# Mutating an antibody Fv against a TerB family protein

The target is a TerB family tellurite resistance protein from Cryomorphaceae, possibly a single domain of it: MIEIKKAFQKLTEDELNQLLDTPVWMALLAAHVGDGKVSEDERAEAVKLAHLRTFTSQKSLREFYALVDQRFETRFDLLLKRVPKKHEDSVVFIEAQVKRGHALLLKVDPDLAIDMEDSLESFYKHVFNADKSFFQYFALPIFSARLDKHSKYDFDEGGD

The starting antibody Fv has these heavy and light chains: VH: EVKLEESGAELVRPGASVTLSCAASGYTFIYHFMHWVKQPPVGGLEWIGTLNPRKGETAYNQNFKGRATLTADKSSSTAYMELRSLTSEDSAVYYCTRTGYEFSSGNPSEVLDYWGQGTSVTVSS VL: DIQMTQSPSSLSASLGGKVTITCQSSQDVANFLGWYQHKPGKGPRLLIHYGTSLQPDIPSRFSGSGSGRDYSFSISNLEPEDTATYYCLQLLSLPFTFGAGTKLELK

Computed backbone of the complex, before any changes:
Amino acid sequence: MIEIKKAFQKLTEDELNQLLDTPVWMALLAAHVGDGKVSEDERAEAVKLAHLRTFTSQKSLREFYALVDQRFETRFDLLLKRVPKKHEDSVVFIEAQVKRGHALLLKVDPDLAIDMEDSLESFYKHVFNADKSFFQYFALPIFSARLDKHSKYDFDEGGD
Amino acid sequence: EVKLEESGAELVRPGASVTLSCAASGYTFIYHFMHWVKQPPVGGLEWIGTLNPRKGETAYNQNFKGRATLTADKSSSTAYMELRSLTSEDSAVYYCTRTGYEFSSGNPSEVLDYWGQGTSVTVSS
Amino acid sequence: DIQMTQSPSSLSASLGGKVTITCQSSQDVANFLGWYQHKPGKGPRLLIHYGTSLQPDIPSRFSGSGSGRDYSFSISNLEPEDTATYYCLQLLSLPFTFGAGTKLELK
């Protein structure tokens, strides 16, 4: 049971804000990889999915998503204005933001960080029914000691 | 110390396939993505693809999609690249390299920090 | 795909001098760019990460600068072992792409 304040204590305020914006950037990435425009329906669905995470996520992540949800809609509108208008520039700009937020997981408590990475991947896949390989945006594994822990937790062995 | 040891030189005929190996040591194999990079005799470096050795996921450069297959054996900490339907244009040195990270305050980044010595592949008729 | 335009393709320079190599990307790579030294018979060696940050074991006479689409790499106080081919690499977006390389020879 890691308190959210302690899990993020190594982050500056700007870094925490970048991390809290990461689900917004993922929603914007999913929309822009498609047709390069964000419809009102896509925006409304992203806001709804972010809100659902406050009570559908595992207990360790509900406080994180509560912070995300408090400002998701406002941040969506503000961050969309910062996106370059040209489609090729918009995608790489948003990818950089997603990569920065992902990399900040290296400064989060390792046990929570691995759960957060998996949860953020799930969020990206569910926003607008995205089917792109999430791995393409996170070609940097989360810190090595944590991956070893989670590889022992894989339930595929013995499954017939 | 981190070491990536690649297999020996290959001489193959056009149309054949080759499988190159990259044996990793000095680190935990499944914690680091593995990449393959081509160096032709004339010209610069070209990224071929990336493997997540923990999950088995791959991504490929479009120029190699359908001809290259990246795999790994966790038990031997060895990555493999199979390259099929070889032509003279595939004659090159092939490197394996891993993703590492460099962490600066507020600016963490992914890097290709360790490289194998290269495997020479010669395709001749 | 992000194209990396590296200049010049070759350089000849004197010991103790300074050289500068540039890379321009077709799209903003947000400092997800590395500089590599490559000598025949060896794998490439990482010198600079994140566009500007020196690797721990690399001498401070190597430096990187830039942001956005425009990056520069410099070697001051040139030494004989600096004879190599130098590459930039963007690691922001797949496919990862290298510059064409710069051959450096010392006299």

Residues are numbered sequentially along each chain, and those not marked heavy or light belong to the target. Every structure and verdict here comes from computation, and none has been checked by experiment.

At the start, the light chain lies along a target helix bearing D89, V92, E95, A96, K99 and R100. CDR-H3 covers A103, L106 and K107, and joins the other heavy loops on a largely hydrophobic stretch from F135 to F143. CDR-H2 also reaches the acidic E121. Each round mutates the best design so far, called the parent.

## Round 1: heavy R54F

Heavy R54F, in CDR-H2, is predicted to impair binding. The arginine has no persistent partner on the target, yet with phenylalanine the complex can no longer be modelled reliably. The mutation trades a charge for an aromatic ring, but no specific contact explains the loss. The starting design remains the parent.

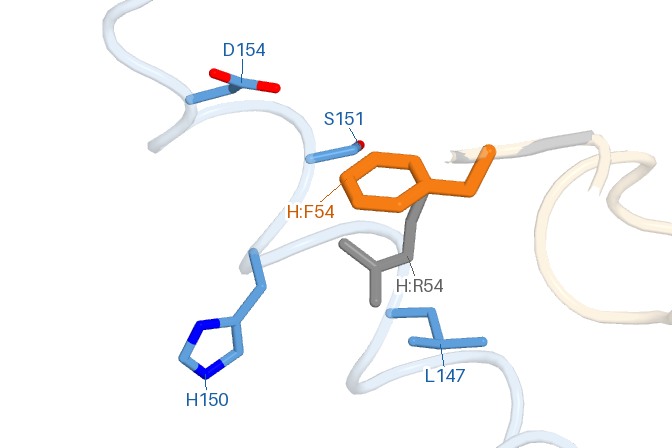
Heavy R54F, overlaid on the parent's pose, is shown with L147, H150, S151 and D154, with the old side chain gray, the new one orange and target residues blue. Dashes in these pictures mark polar contacts in a single prediction; the text counts only contacts that most of the models share.

## Round 2: heavy Y31R

With heavy Y31R in CDR-H1, the modelled interface improves. The tyrosine only grazes P141, S144 and L147, whereas the arginine rests against D148. The Fv repositions, and light I2 meets V92. A long, positive side chain plausibly suits this acidic neighbor, although no salt bridge is seen. This variant becomes the parent.

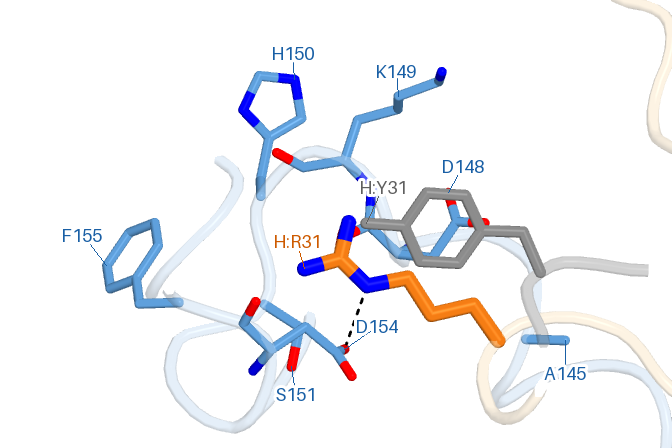
Heavy Y31R is shown with A145, D148, K149, H150, S151, D154 and F155.

## Round 3: heavy R31I and light S93Y

Heavy R31I and light S93Y, in CDR-H1 and CDR-L3, together give lower predicted affinity. Heavy I31 leaves D148 for the hydrophobic L106 and I114. Light Y93 keeps the serine's hydrogen bond to E95 and adds packing against E95 and P141.

As the Fv moves, CDR-H3 gains contact with L104, but light I2 leaves V92 and the framework residue light R69 loses its salt bridge to D89. The new packing may not repay these losses, though neither mutation can be blamed individually. Both are discarded.

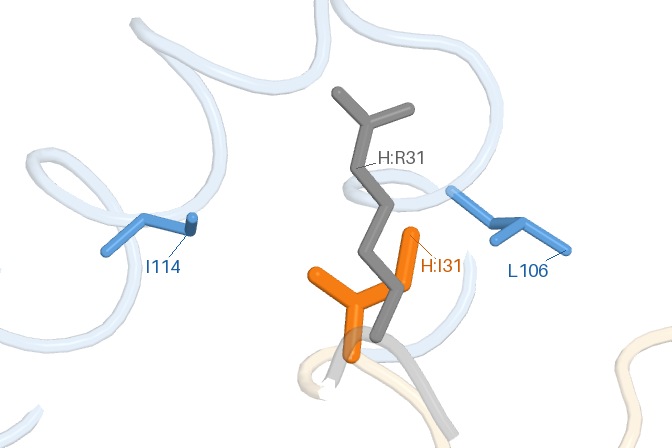
Heavy R31I is shown with L106 and I114, with the parent overlaid on the new pose.

## Round 4: heavy E102R

Reversing a CDR-H3 charge with heavy E102R is predicted to diminish binding. Neither side chain holds a lasting target contact, so the effect is probably indirect. The binding geometry changes, separating heavy F103 from L106, light I2 from V92 and light L92 from E95. The parent is unchanged.

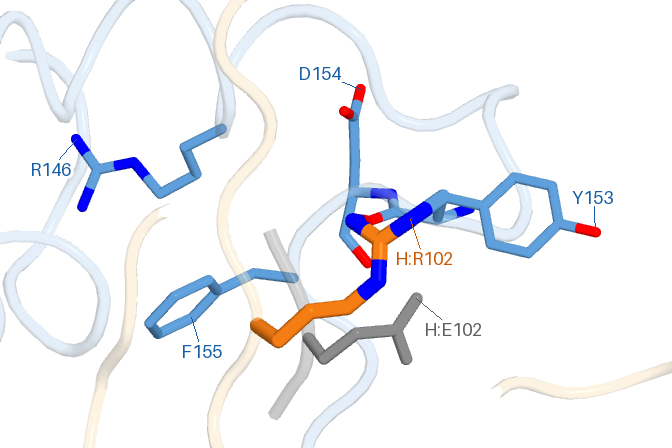
Heavy E102R is shown with R146, Y153, D154 and F155.

## Round 5: heavy K55R

Heavy K55R, in CDR-H2, leaves predicted affinity about the same. The lysine forms a salt bridge with E121. Arginine keeps it and adds D118, but also approaches the positive K125, so attraction and repulsion may cancel. The Fv resettles with heavy P108 against L104, and the parent keeps its lysine.

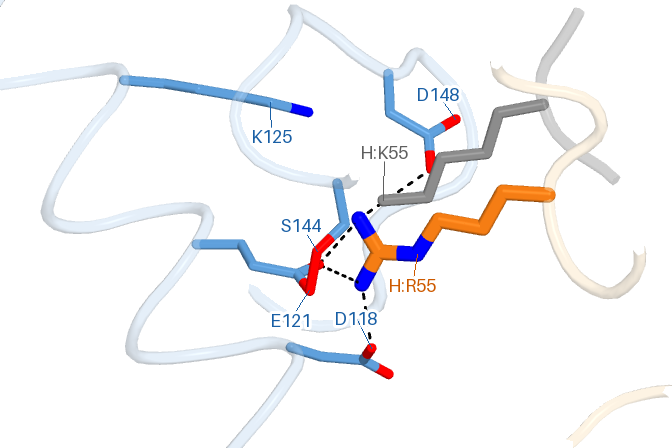
Heavy K55R is shown with D118, E121, K125, S144 and D148.

## Round 6: heavy E102T and light F32M

When heavy E102T in CDR-H3 is combined with light F32M in CDR-L1, the modelled interface deteriorates sharply. Heavy E102 has no regular partner, but light F32 lies against A96 and K99, where a flat ring can cover a small side chain and the hydrocarbon stem of a lysine. Flexible methionine may fill that role poorly. However, the variant yields no dependable placement to inspect, and the two effects cannot be separated. Neither mutation is kept.

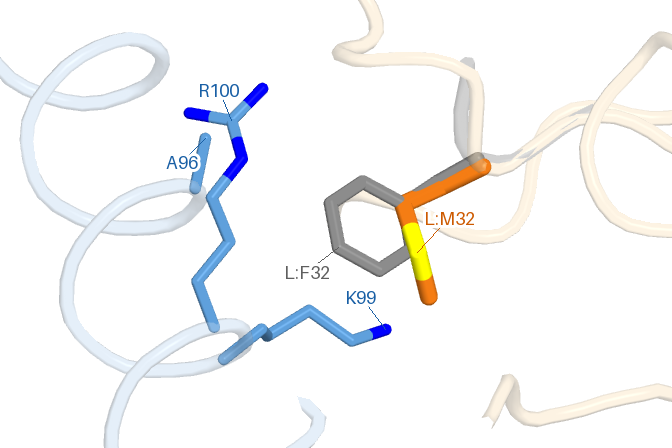
Light F32M, overlaid on the parent's pose, is shown with A96, K99 and R100.

## Round 7: heavy E102R and light Q27L

Heavy E102R paired with light Q27L, in CDR-L1, is predicted to boost binding. Light Q27 contacts V92, and in the adjusted pose the leucine lies against both V92 and E88. Heavy R102 merely brushes G158.

Since heavy E102R alone was unfavorable on this same parent, the leucine is the likely source of the gain, perhaps because a nonpolar side chain matches valine better than an amide does. Both mutations pass into the new parent.

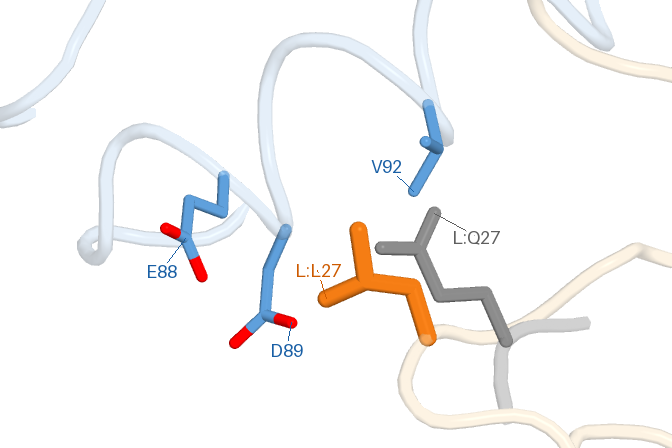
Light Q27L is shown with E88, D89 and V92.

## Round 8: heavy F33L and heavy F103W

The variant carrying heavy F33L in CDR-H1 and heavy F103W in CDR-H3 is superior by the score. The smaller heavy L33 retains A139 and P141 but gives up F135 and L140. The larger heavy W103 keeps L106 and K107 and extends over A103 and L104, a nonpolar patch that seems well suited to a broad indole ring.

The Fv reorients, bringing heavy I30 onto L147, while heavy E57 leaves F135 and light L94 leaves Q136. The credit belongs to the pair, since neither is tested alone, and this variant becomes the parent.

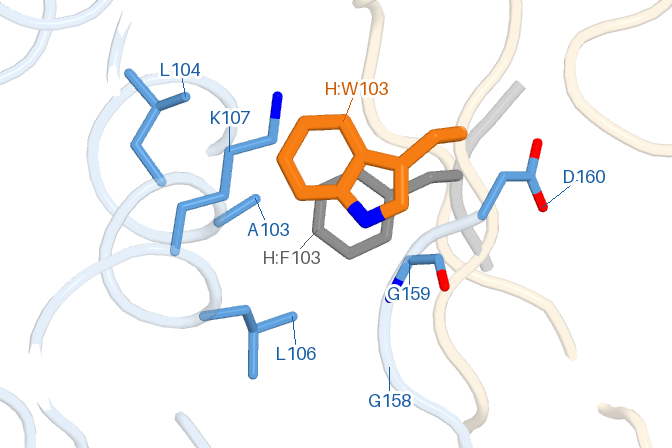
Heavy F103W is shown with A103, L104, L106, K107, G158, G159 and D160.

## Round 9: heavy A59V

Predicted affinity hardly changes with heavy A59V in CDR-H2. Alanine sits against Y137, while the bulkier valine only skims Q136 and Y137. Heavy I30 loses L147, and the salt bridge from heavy E57 to K125 disappears. Extra bulk appears to buy nothing here, and the parent stands.

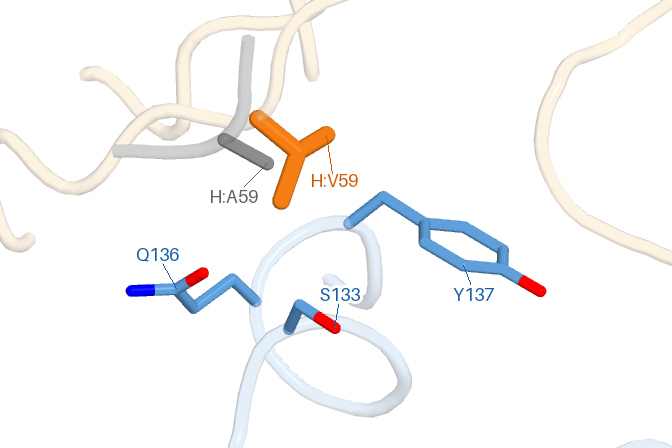
Heavy A59V is shown with S133, Q136 and Y137.

## Round 10: light L27Q

Light L27Q, which restores the original CDR-L1 residue, is predicted to impair binding. The leucine's packing against E88 and V92 gives way to glancing contacts with E88, D89 and V92, and a regained contact between light I2 and V92 does not compensate. This single reversion isolates the leucine's benefit and supports the reading of round 7. The parent keeps light L27.

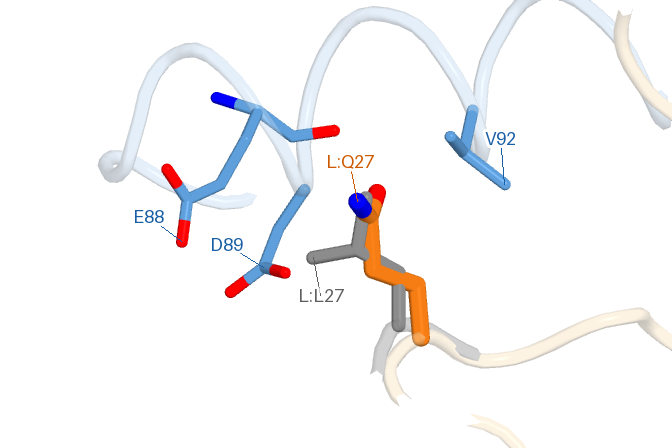
Light L27Q is shown with E88, D89 and V92.

## Round 11: light D28I

One position further along CDR-L1, light D28I gives much lower predicted affinity. The aspartate makes only marginal contact with V92, and isoleucine is similarly marginal at D89 and V92. Elsewhere, heavy I30 loses L147 and heavy W103 loses A103, while new contacts form with Q136, Y137 and A139.

These changes do not readily explain so large a drop. The aspartate may support the loop's shape or favor an exposed position, but that is conjecture. The mutation is dropped.

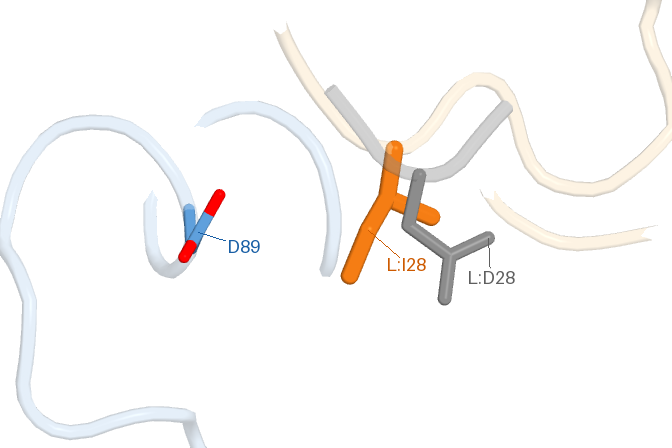
Light D28I is shown with D89.

## Round 12: heavy Y27L and light L92F

Heavy Y27L in CDR-H1 with light L92F in CDR-L3 is far inferior by the score. Heavy position 27 stays out of steady contact with either side chain. Light F92 keeps the leucine's contacts with V92, E95 and A96, and adds packing and a backbone hydrogen bond with K99.

However, the Fv moves, breaking the salt bridges from heavy R54 to D118 and heavy E57 to K125. Heavy R54 finds the S144 backbone, and heavy Y101 slides from P141 to I142. Either a crowding phenylalanine or a reshaped CDR-H1 could be responsible. The parent is retained.

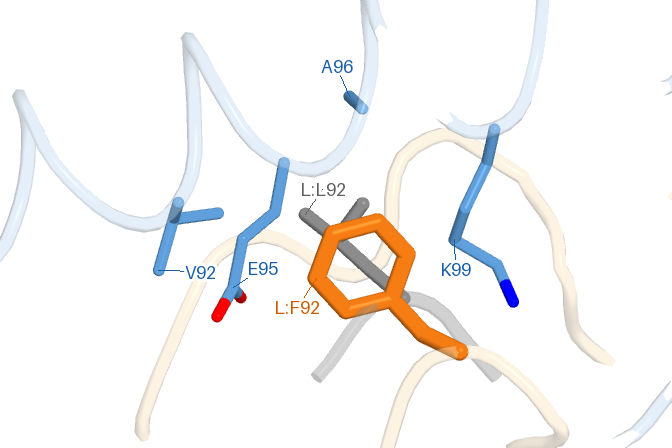
Light L92F is shown with V92, E95, A96 and K99.

## Round 13: heavy R54Y and heavy E57F

The modelled interface deteriorates with heavy R54Y and heavy E57F, both in CDR-H2. In this parent, heavy R54 forms salt bridges with E117 and D118, and heavy E57 pairs with K125 despite lying near the negative E121. Neither aromatic replacement finds a lasting contact, and heavy Y101 loses P141. This charged patch seems to call for complementary charges, though each mutation's share is unknown. Neither goes forward.

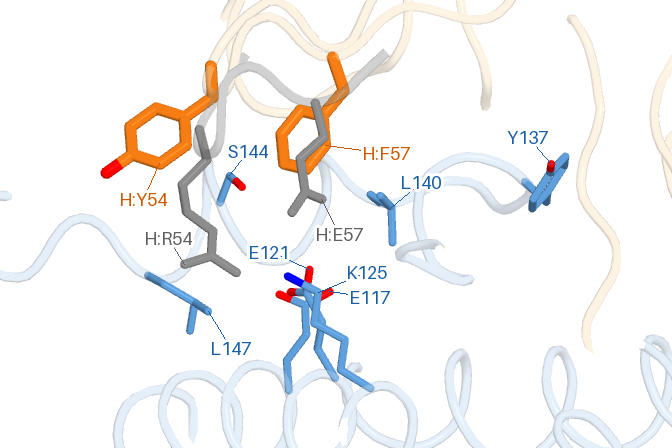
Heavy R54Y and heavy E57F are shown with E117, E121, K125, Y137, L140, S144 and L147.

## Round 14: heavy R31N and light L92I

Heavy R31N in CDR-H1 together with light L92I in CDR-L3 is predicted to diminish binding. Heavy R31 by now lies against F143 and hydrogen-bonds to the S144 backbone, whereas the shorter asparagine only rests against S144. Light I92 keeps V92 and A96 but exchanges E95 for K99.

In the altered pose, heavy I30 leaves L147 and light A30 loses its backbone hydrogen bond to R100. Lost reach in one loop or changed branching in the other could contribute, and both mutations are discarded.

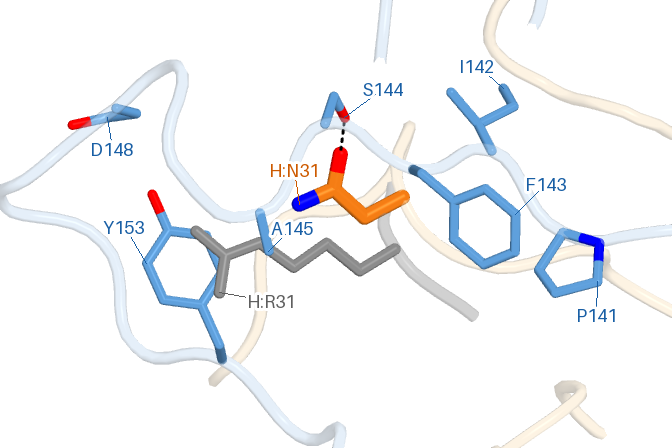
Heavy R31N is shown with P141, I142, F143, S144, A145, D148 and Y153.

## The final design

The best design overall comes from round 8 and carries heavy Y31R, F33L, E102R and F103W, plus light Q27L. Its interface is modelled with confidence, and its predicted binding is far better than that of the starting Fv.

The final sequences are: VH: EVKLEESGAELVRPGASVTLSCAASGYTFIRHLMHWVKQPPVGGLEWIGTLNPRKGETAYNQNFKGRATLTADKSSSTAYMELRSLTSEDSAVYYCTRTGYRWSSGNPSEVLDYWGQGTSVTVSS VL: DIQMTQSPSSLSASLGGKVTITCQSSLDVANFLGWYQHKPGKGPRLLIHYGTSLQPDIPSRFSGSGSGRDYSFSISNLEPEDTATYYCLQLLSLPFTFGAGTKLELK

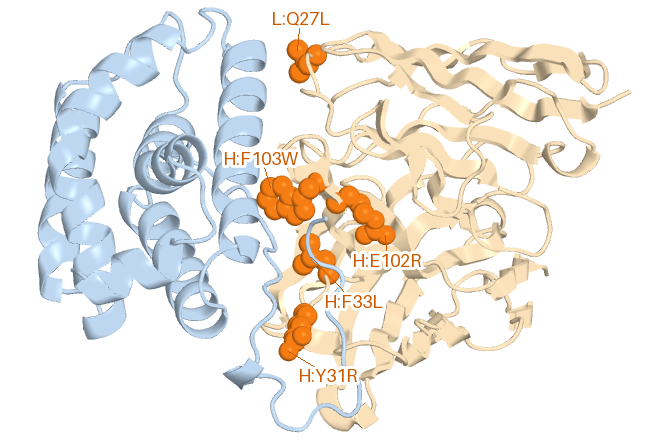
The whole final complex is shown with the target pale blue, the binder pale orange and the side chains that differ from the start as orange spheres.

## What the predictions favor

Along the helical face, the predictions favor hydrophobic side chains: leucine at light 27 against E88 and V92, light L92 and F32 around A96, and a large aromatic at heavy 103 over A103, L104, L106 and K107. Polar contacts flank this packing, with light R69 at D89, light S93 at E95, heavy E110 at K99, and light-chain backbone hydrogen bonds to K99 and R100.

On the target's loop, heavy L33 and Y101 cover P141, while heavy A59 and light L94 meet Y137. A long, positive side chain is favored at heavy 31, beside F143 and S144. CDR-H2 appears to need charge, positive at heavy 54 and 55 for E117, D118 and E121, and negative at heavy 57 for K125. Support is most direct for heavy R31 and light L27, while heavy L33 and W103 are supported only as a pair.

The predictions argue against aromatics in place of the CDR-H2 charges, isoleucine at light 28 and glutamine at light 27. Replacing light F32 or L92 also fares poorly, though only paired mutations test these positions. Even residues with little target contact deserve caution, since changing them can unsettle the modelled interface elsewhere.